Designing a minibinder for a histidine phosphatase family protein

The target surface covered here is mostly loops, edged by helices, and it mixes charged, polar and aromatic side chains. It belongs to a histidine phosphatase family protein from Alphaproteobacteria, and the binder is a 63-residue helical minibinder. All structures and changes in binding are computed predictions, unconfirmed by experiment.

Target sequence: MKRLAILRHGKSSWADAGMDDFERPLSDRGRKAAGRVGEELKARKLHFDLVLASAATRVRETVAGVGEEYKLGPDVRFDDELYGASEEMLLAVIRALPEKMQSALIVGHNPGLEQVVAALTRNDAAGLRDRVEGKFPTAALAVIDLPVEQWEAVEVGVGTIVELIVPRELD

Starting binder: MIKKFDDEDEFEDYLEDLLDIMMYLIIREGGVDLSDPEDKEEFKEAMKDFVDNKRKNKKEYIR

In silico complex, binder last:
């Protein structure tokens, strides 16, 4: 059994229209949402052996905001290749995760994240997948249990969403 | 046909989705050469105008 979590960056700021999209920071609301995700991870005792994140500023700031409330794990890596990554690229990244890692968190951008969550998972008794379908908003985090012994064996349609955090719905 | 949202938070999520989709399409499908300084500046201005227009008309999107 492998555990994969998918986190979309928090809401970004549009205050500086002359800024490159890659460098666009979180808004104040986005920073608060990142903190709430951290608080929820702490409350649920969710741990990750590896965090793999887009190097875009809004993702780096999301990871930092989560980390202020709850240590994400021993190994956090930023990779430019995750910026605007497609569903296919994300599946390849997941299948290439180090086999010694039992849990991983991927932090990035839609539409790739929403698509990969939908592609990896099947319907669950709690209806969490139904809530995600077409609705993976900023700062949403889905935890997926994958019934595989190795990351390289991950297939579409076999995972189950076991946790769903949507910060704006917590209040 | 204009989609209506319950509040400003949903509207802001819609904007974030549109912009992520636009950047995804540019990165994966092409159409704008971000390595060309002129194309890059034109794209930045187009994104700014797009966001400003959506925000100026925000009330048309909220119930």
């Amino acid at each position: 059994m492998k555990r994969l979590a998918i986190l979309r960056h928090g809401k970004s700021s549009w205050a500086d229209a002359g800024m490159d999209d890659f460098e666009r920071p979180l808004s104040d609301r986005g920073r608060k949402a990142a903190g709430r995700v951290g608080e929820e991870l702490k409350a649920r005792k969710l741990h990750f052996d590896l965090v793999l994140a887009s190097a875009a500023t809004r993702v780096r700031e999301t990871v930092a905001g989560v980390g202020e409330e709850y240590k994400l794990g021993p190994d956090v890596r930023f990779d430019d290749e995750l910026y605007g990554a497609s569903e296919e690229m994300l599946l390849a990244v997941i299948r290439a995760l180090p086999e010694k890692m039992q849990s991983a968190l991927i932090v990035g951008h839609n539409p790739g994240l929403e698509q990969v969550v939908a592609a990896l998972t099947r319907n669950d008794a709690a209806g969490l997948r139904d809530r995600v379908e077409g609705k993976f908003p900023t700062a949403a985090l889905a935890v997926i249990d994958l019934p595989v012994e190795q990351w390289e064996a991950v297939e579409v349609g076999v995972g189950t969403i076991v946790e769903l955090i949507v910060p704006r719905e917590l209040d | 046909m204009i989609k209506k949202f319950d509040d400003e938070d949903e509207f802001e999520d819609y904007l974030e989705d549109l912009l992520d989709i636009m950047m995804y399409l540019i990165i994966r499908e092409g159409g704008v050469d971000l390595s060309d300084p002129e194309d890059k500046e034109e794209f930045k201005e187009a994104m700014k105008d797009f966001v400003d227009n959506k925000r100026k008309n925000k009330k048309e999107y909220i119930r």

The starting binder has no reliable placement on the target. Each round mutates the best design so far and is compared with it. Mutations carry forward only when the variant ranks higher.

What do Glu16Lys in the binder's first helix and Met47Glu and Arg55Gln in its second do?

Prediction: The variant ranks lower. Neither design docks convincingly, so no contacts explain the difference.

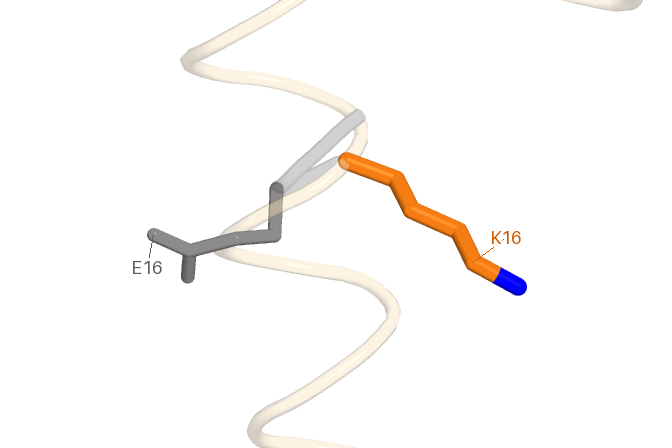
Glu16Lys, with the old binder laid onto the new pose and no target residue near enough to draw; close-ups show old side chains gray, new ones orange and target residues blue. Each close-up shows one of several predicted models, with close polar atoms joined by dashes; the text follows the consensus of the predictions, so the two can differ.

How does Glu12Arg, in the first helix, fare?

Prediction: This charge reversal is expected to hurt. The binder's placement remains uncertain, and so does the reason.

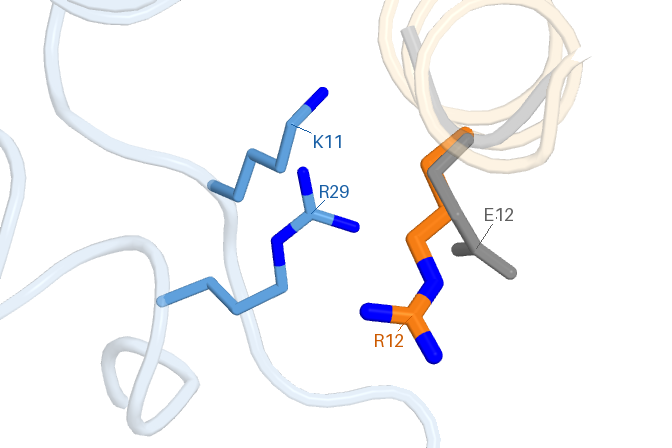
Glu12Arg with target Lys11 and Arg29.

What about Arg28Asn in the first helix with Arg55Leu in the second?

Prediction: The pair ranks far higher and carries forward. The binder now has a credible pose. Asn28 hydrogen-bonds to the backbone of target Gly84 and rests against Ser86, while Leu55 meets target Ala17. Shedding two positive charges may also suit this arginine-rich surface, though the mutations' shares cannot be separated.

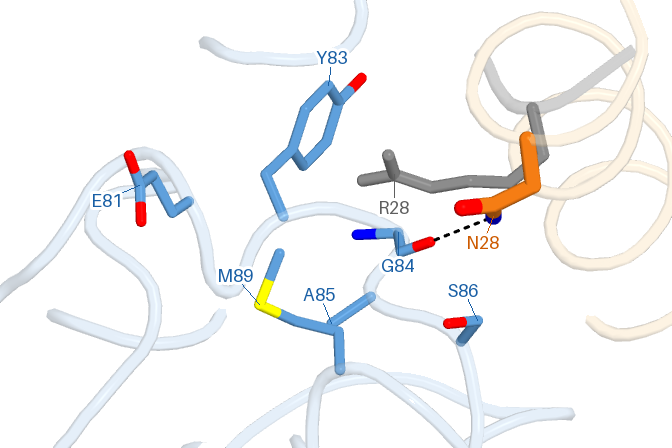
Arg28Asn with target Tyr83, Gly84, Ala85 and Ser86.

What follows from Asn28Ser with Lys48Asn in the second helix?

Prediction: The calculation disfavors them. Ser28 hydrogen-bonds to the backbone of target Gly84 and Ser86 but gives up asparagine's packing against Ser86. Asn48 keeps lysine's contact with target Gly18 and bonds to its backbone. The added hydrogen bonds may not make up for shorter side chains.

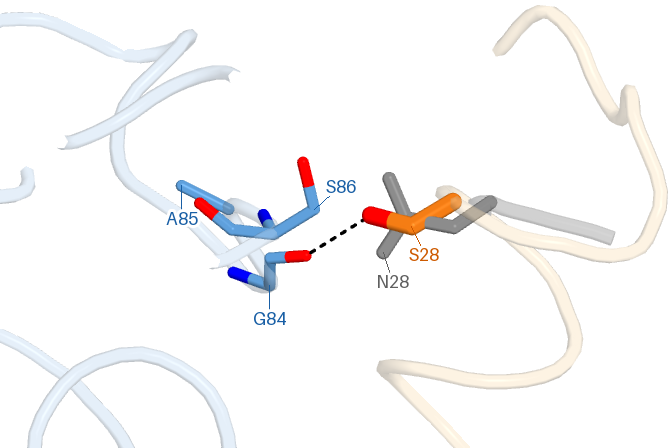
Asn28Ser with target Gly84, Ala85 and Ser86.

How do Glu16Phe and the loop mutation Leu34Gln compare?

Prediction: Together they rank lower. Glu16 hydrogen-bonds to the side chain and backbone of target Ser12, which phenylalanine cannot do, although it touches target Lys11 and Trp14. Gln34 loses leucine's contact with target Tyr83. Either loss could outweigh the contacts gained elsewhere.

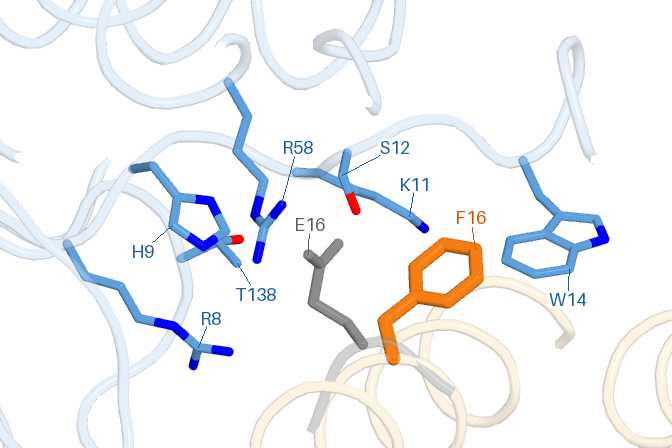
Glu16Phe with target Lys11, Ser12, Trp14 and Thr138.

What does Leu15Gln do in the first helix?

Prediction: It is expected to hurt badly. Like leucine, glutamine lies against target Trp14, and it even adds a hydrogen bond. But nearby contacts shift, and binder Asp9 and Glu12 lose their salt bridges to target Lys11. A nonpolar side chain probably seats this helix better against the tryptophan ring.

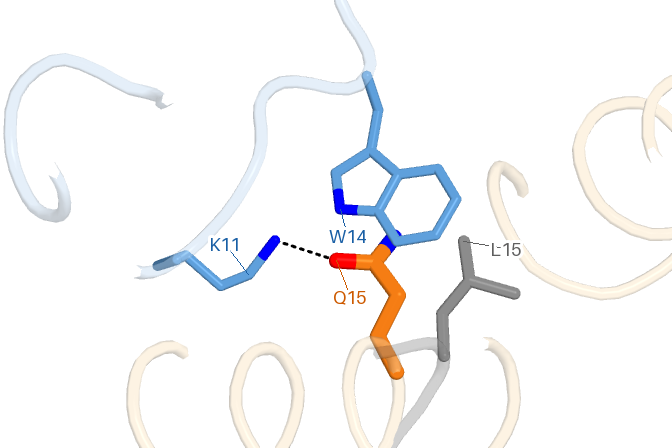
Leu15Gln with target Lys11 and Trp14.

And Asp52Lys, in the second helix?

Prediction: This mutation is expected to help and is kept. Both side chains touch target Ala17, but binder Lys48 now reaches target Met19, and binder Val51 reaches Ala17. No salt bridge appears, so the benefit may come from the helix settling against this loop.

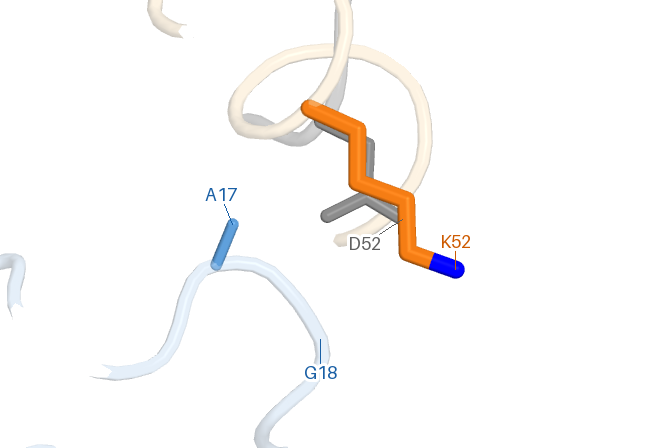
Asp52Lys with target Ala17 and Gly18.

What happens with Tyr24Leu in the first helix, plus Lys44Gly and Lys48Ala in the second?

Prediction: The variant ranks far lower. Leu24 retains tyrosine's contacts with target Ser86 and Pro111. Gly44, however, forfeits a salt bridge to target Asp20, and Ala48 no longer reaches target Met19. Glycine also tends to weaken helices, another possible cost.

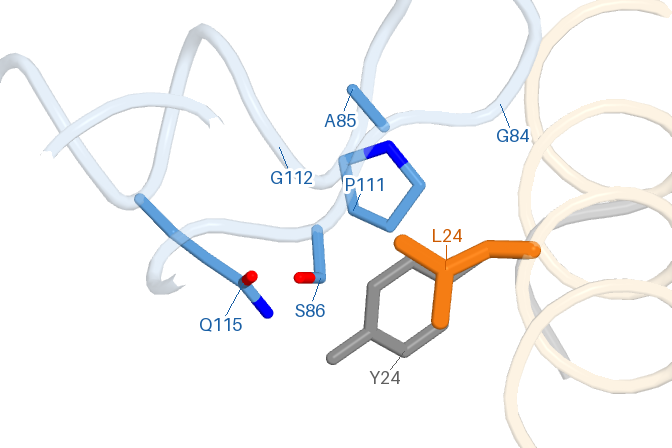
Tyr24Leu with target Ser86, Pro111 and Gln115.

How do Glu12Asp and Val51Ile, one in each helix, fare?

Prediction: They are disfavored. Ile51 touches target Trp14 and Ala17 just as valine does. Asp12 stays beside Trp14 but loses glutamate's salt bridge to target Lys11, so shorter reach is the likelier cause.

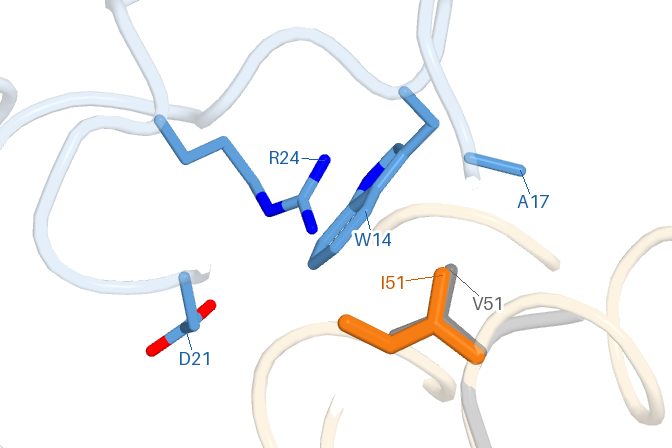
Val51Ile with target Trp14, Ala17 and Arg24.

What about Ser35Lys in the loop, with Ala46Ile and Val51Gln in the second helix?

Prediction: The calculation favors this set, which becomes the best design so far. Lys35 forms a salt bridge to target Glu81, where serine had no lasting contact. Gln51 keeps valine's packing, and its amide adds hydrogen bonds to target Arg24 and the backbone of target Asp16, Ala17 and Met19. Position 46 stays off the interface. Both new polar links are plausible contributors.

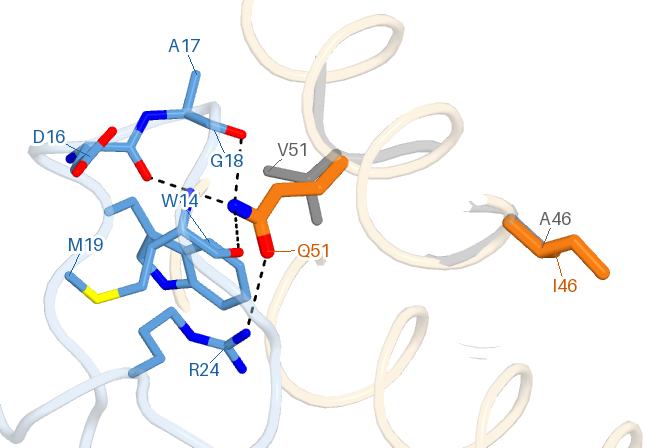
Val51Gln and Ala46Ile with target Trp14, Asp16, Ala17, Met19 and Arg24.

What do Leu19Met, Asp20Lys and Asn28Gln do to the first helix?

Prediction: They are expected to hurt greatly, and the pose becomes unreliable. Beforehand, Leu19 touches target Trp14, Asn28 bonds to target Gly84, and binder Asp20 pairs with target Arg8 and Arg58. A lysine facing those arginines would likely be repelled, making it the main suspect.

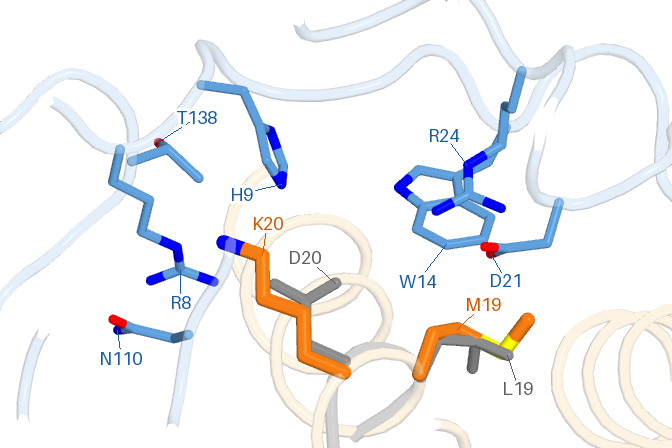
Asp20Lys and Leu19Met, laid onto the earlier design's pose, with target Arg8, His9 and Trp14.

How does Lys35Met fare alongside Phe43Ile and Lys44Asn in the second helix?

Prediction: The calculation strongly disfavors them. All three positions disengage: 35 from its salt bridge with target Glu81, 43 from target Tyr83, and 44 from target Asp20. Lost charge, aromatic surface and reach could each matter.

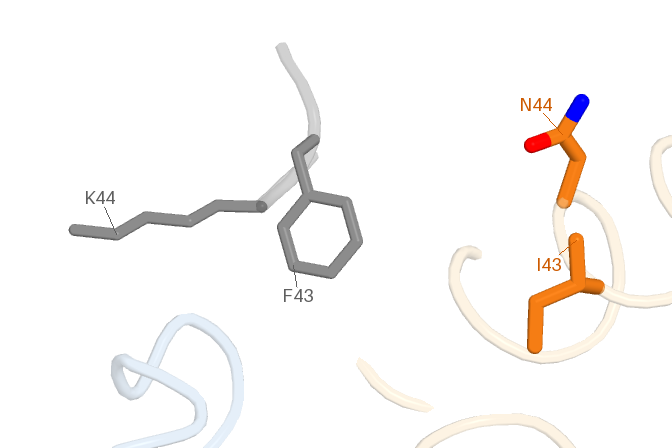
Lys44Asn and Phe43Ile, with the old binder laid onto the new pose and no target residue near enough to draw.

What comes of Asp13Glu, Glu16Ile and Asn28Lys in the first helix?

Prediction: This combination ranks far lower and cannot be placed reliably. Asp13 normally bridges target Lys11 and Arg168, and glutamate at least keeps its charge. Isoleucine cannot reproduce Glu16's bonds to target Ser12 and Arg24, and lysine may fit poorly where Asn28 meets target Gly84. No one mutation can be blamed.

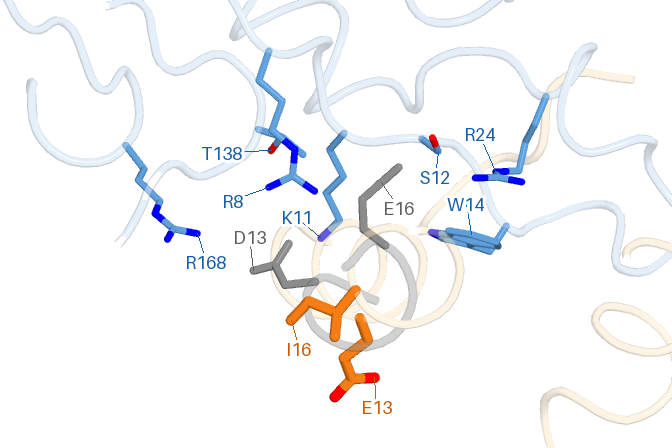
Glu16Ile and Asp13Glu, laid onto the earlier design's pose, with target Lys11, Ser12, Arg24 and Arg168.

What about Leu19Met with Phe43Tyr and Lys48Arg?

Prediction: These rank higher and are retained. Binder Met19 preserves the contact with target Trp14, suggesting it was not the main problem earlier. Tyr43 keeps a ring against target Tyr83 and adds a hydrogen bond. Arg48 gives up lysine's contact with target Met19 but gains a salt bridge to target Asp20. Either new bond may contribute.

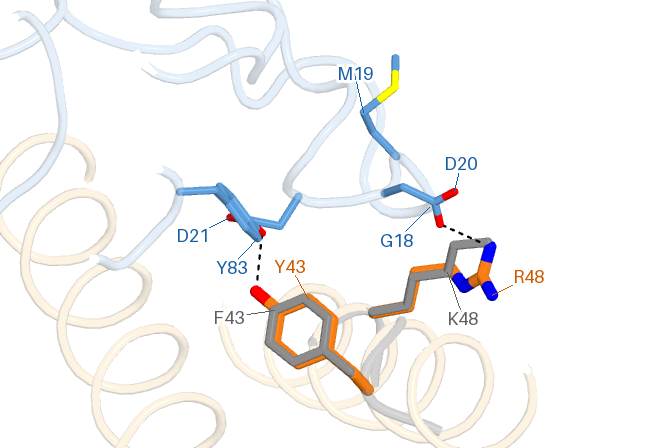
Lys48Arg and Phe43Tyr with target Gly18, Asp20 and Tyr83.

How do Leu15Lys and Tyr24His compare?

Prediction: The pair is expected to hurt. Lys15 still touches target Trp14, and His24 still meets target Ser86 and Pro111, but binder Gln51 loses its hydrogen bonds to the target backbone. As with glutamine, a polar residue at 15 may unsettle neighboring contacts, though His24 could share responsibility.

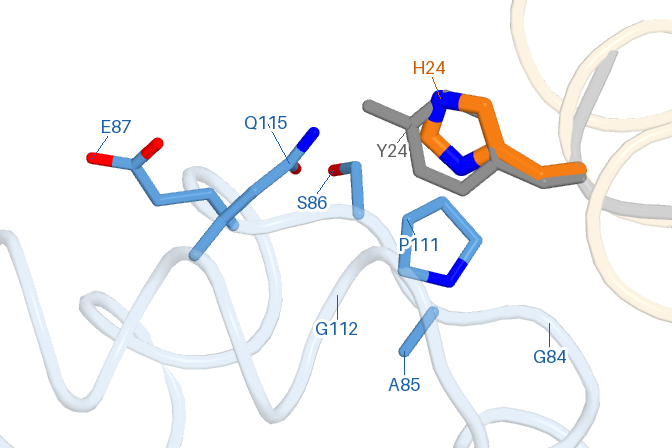
Tyr24His with target Ser86, Pro111 and Gln115.

What do Lys4Gln near the N-terminus, Asp9Glu in the first helix and Glu41Lys in the second do?

Prediction: The variant ranks about the same and is not kept. Positions 4 and 41 make no lasting contact with the target. Glu9 keeps the backbone hydrogen bond to target Lys11 and the salt bridge to target Arg29, trading the Lys11 salt bridge for packing against Arg29.

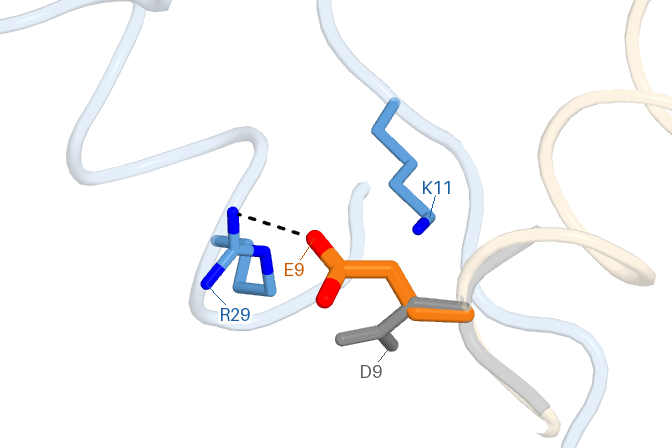
Asp9Glu with target Lys11 and Arg29.

The best design overall carries Leu19Met, Arg28Asn, Ser35Lys, Phe43Tyr, Ala46Ile, Lys48Arg, Val51Gln, Asp52Lys and Arg55Leu. It ranks far above the start, with a confidently predicted interface.

Final binder: MIKKFDDEDEFEDYLEDLMDIMMYLIINEGGVDLKDPEDKEEYKEIMRDFQKNKLKNKKEYIR

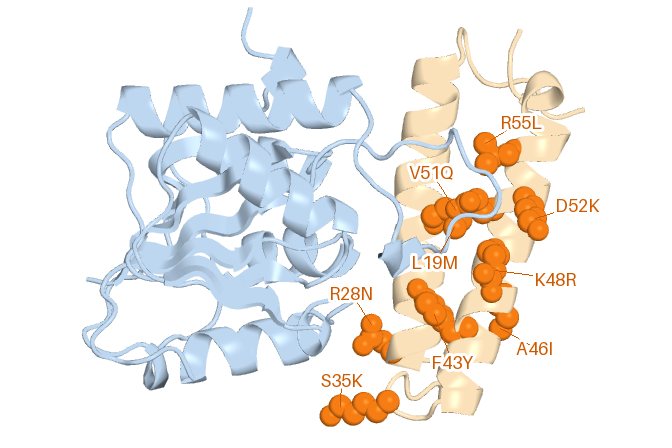
The final complex, with the target pale blue, the binder pale orange and side chains that differ from the start as orange spheres.

What does this target want from a binder?

The predictions favor acidic residues along the first helix, at 9, 12, 13, 17 and 20, facing target Arg8, Lys11, Arg29, Arg58 and Arg168, with Glu16 bonding to target Ser12. Target Trp14 suits nonpolar partners at binder positions 15, 19 and 55. Binder Met23, Ile27, Leu34 and Tyr43 surround target Tyr83, with Tyr24 against target Pro111 and Asn28 at the Gly84 backbone.

Elsewhere the modelled interface prefers long, basic side chains: Lys35 for target Glu81, and Lys44 and Arg48 for target Asp20. Binder Gln51 bonds to the loop around target Ala17, with Lys52 beside it.

The calculations argue against polar residues at binder position 15, nonpolar ones at 16, positive charge at 12 or 20, and shorter side chains at 12, 44 or 48. Most of these preferences are inferred from grouped mutations. Only Leu15Gln and Asp52Lys are tested alone on a well-placed binder.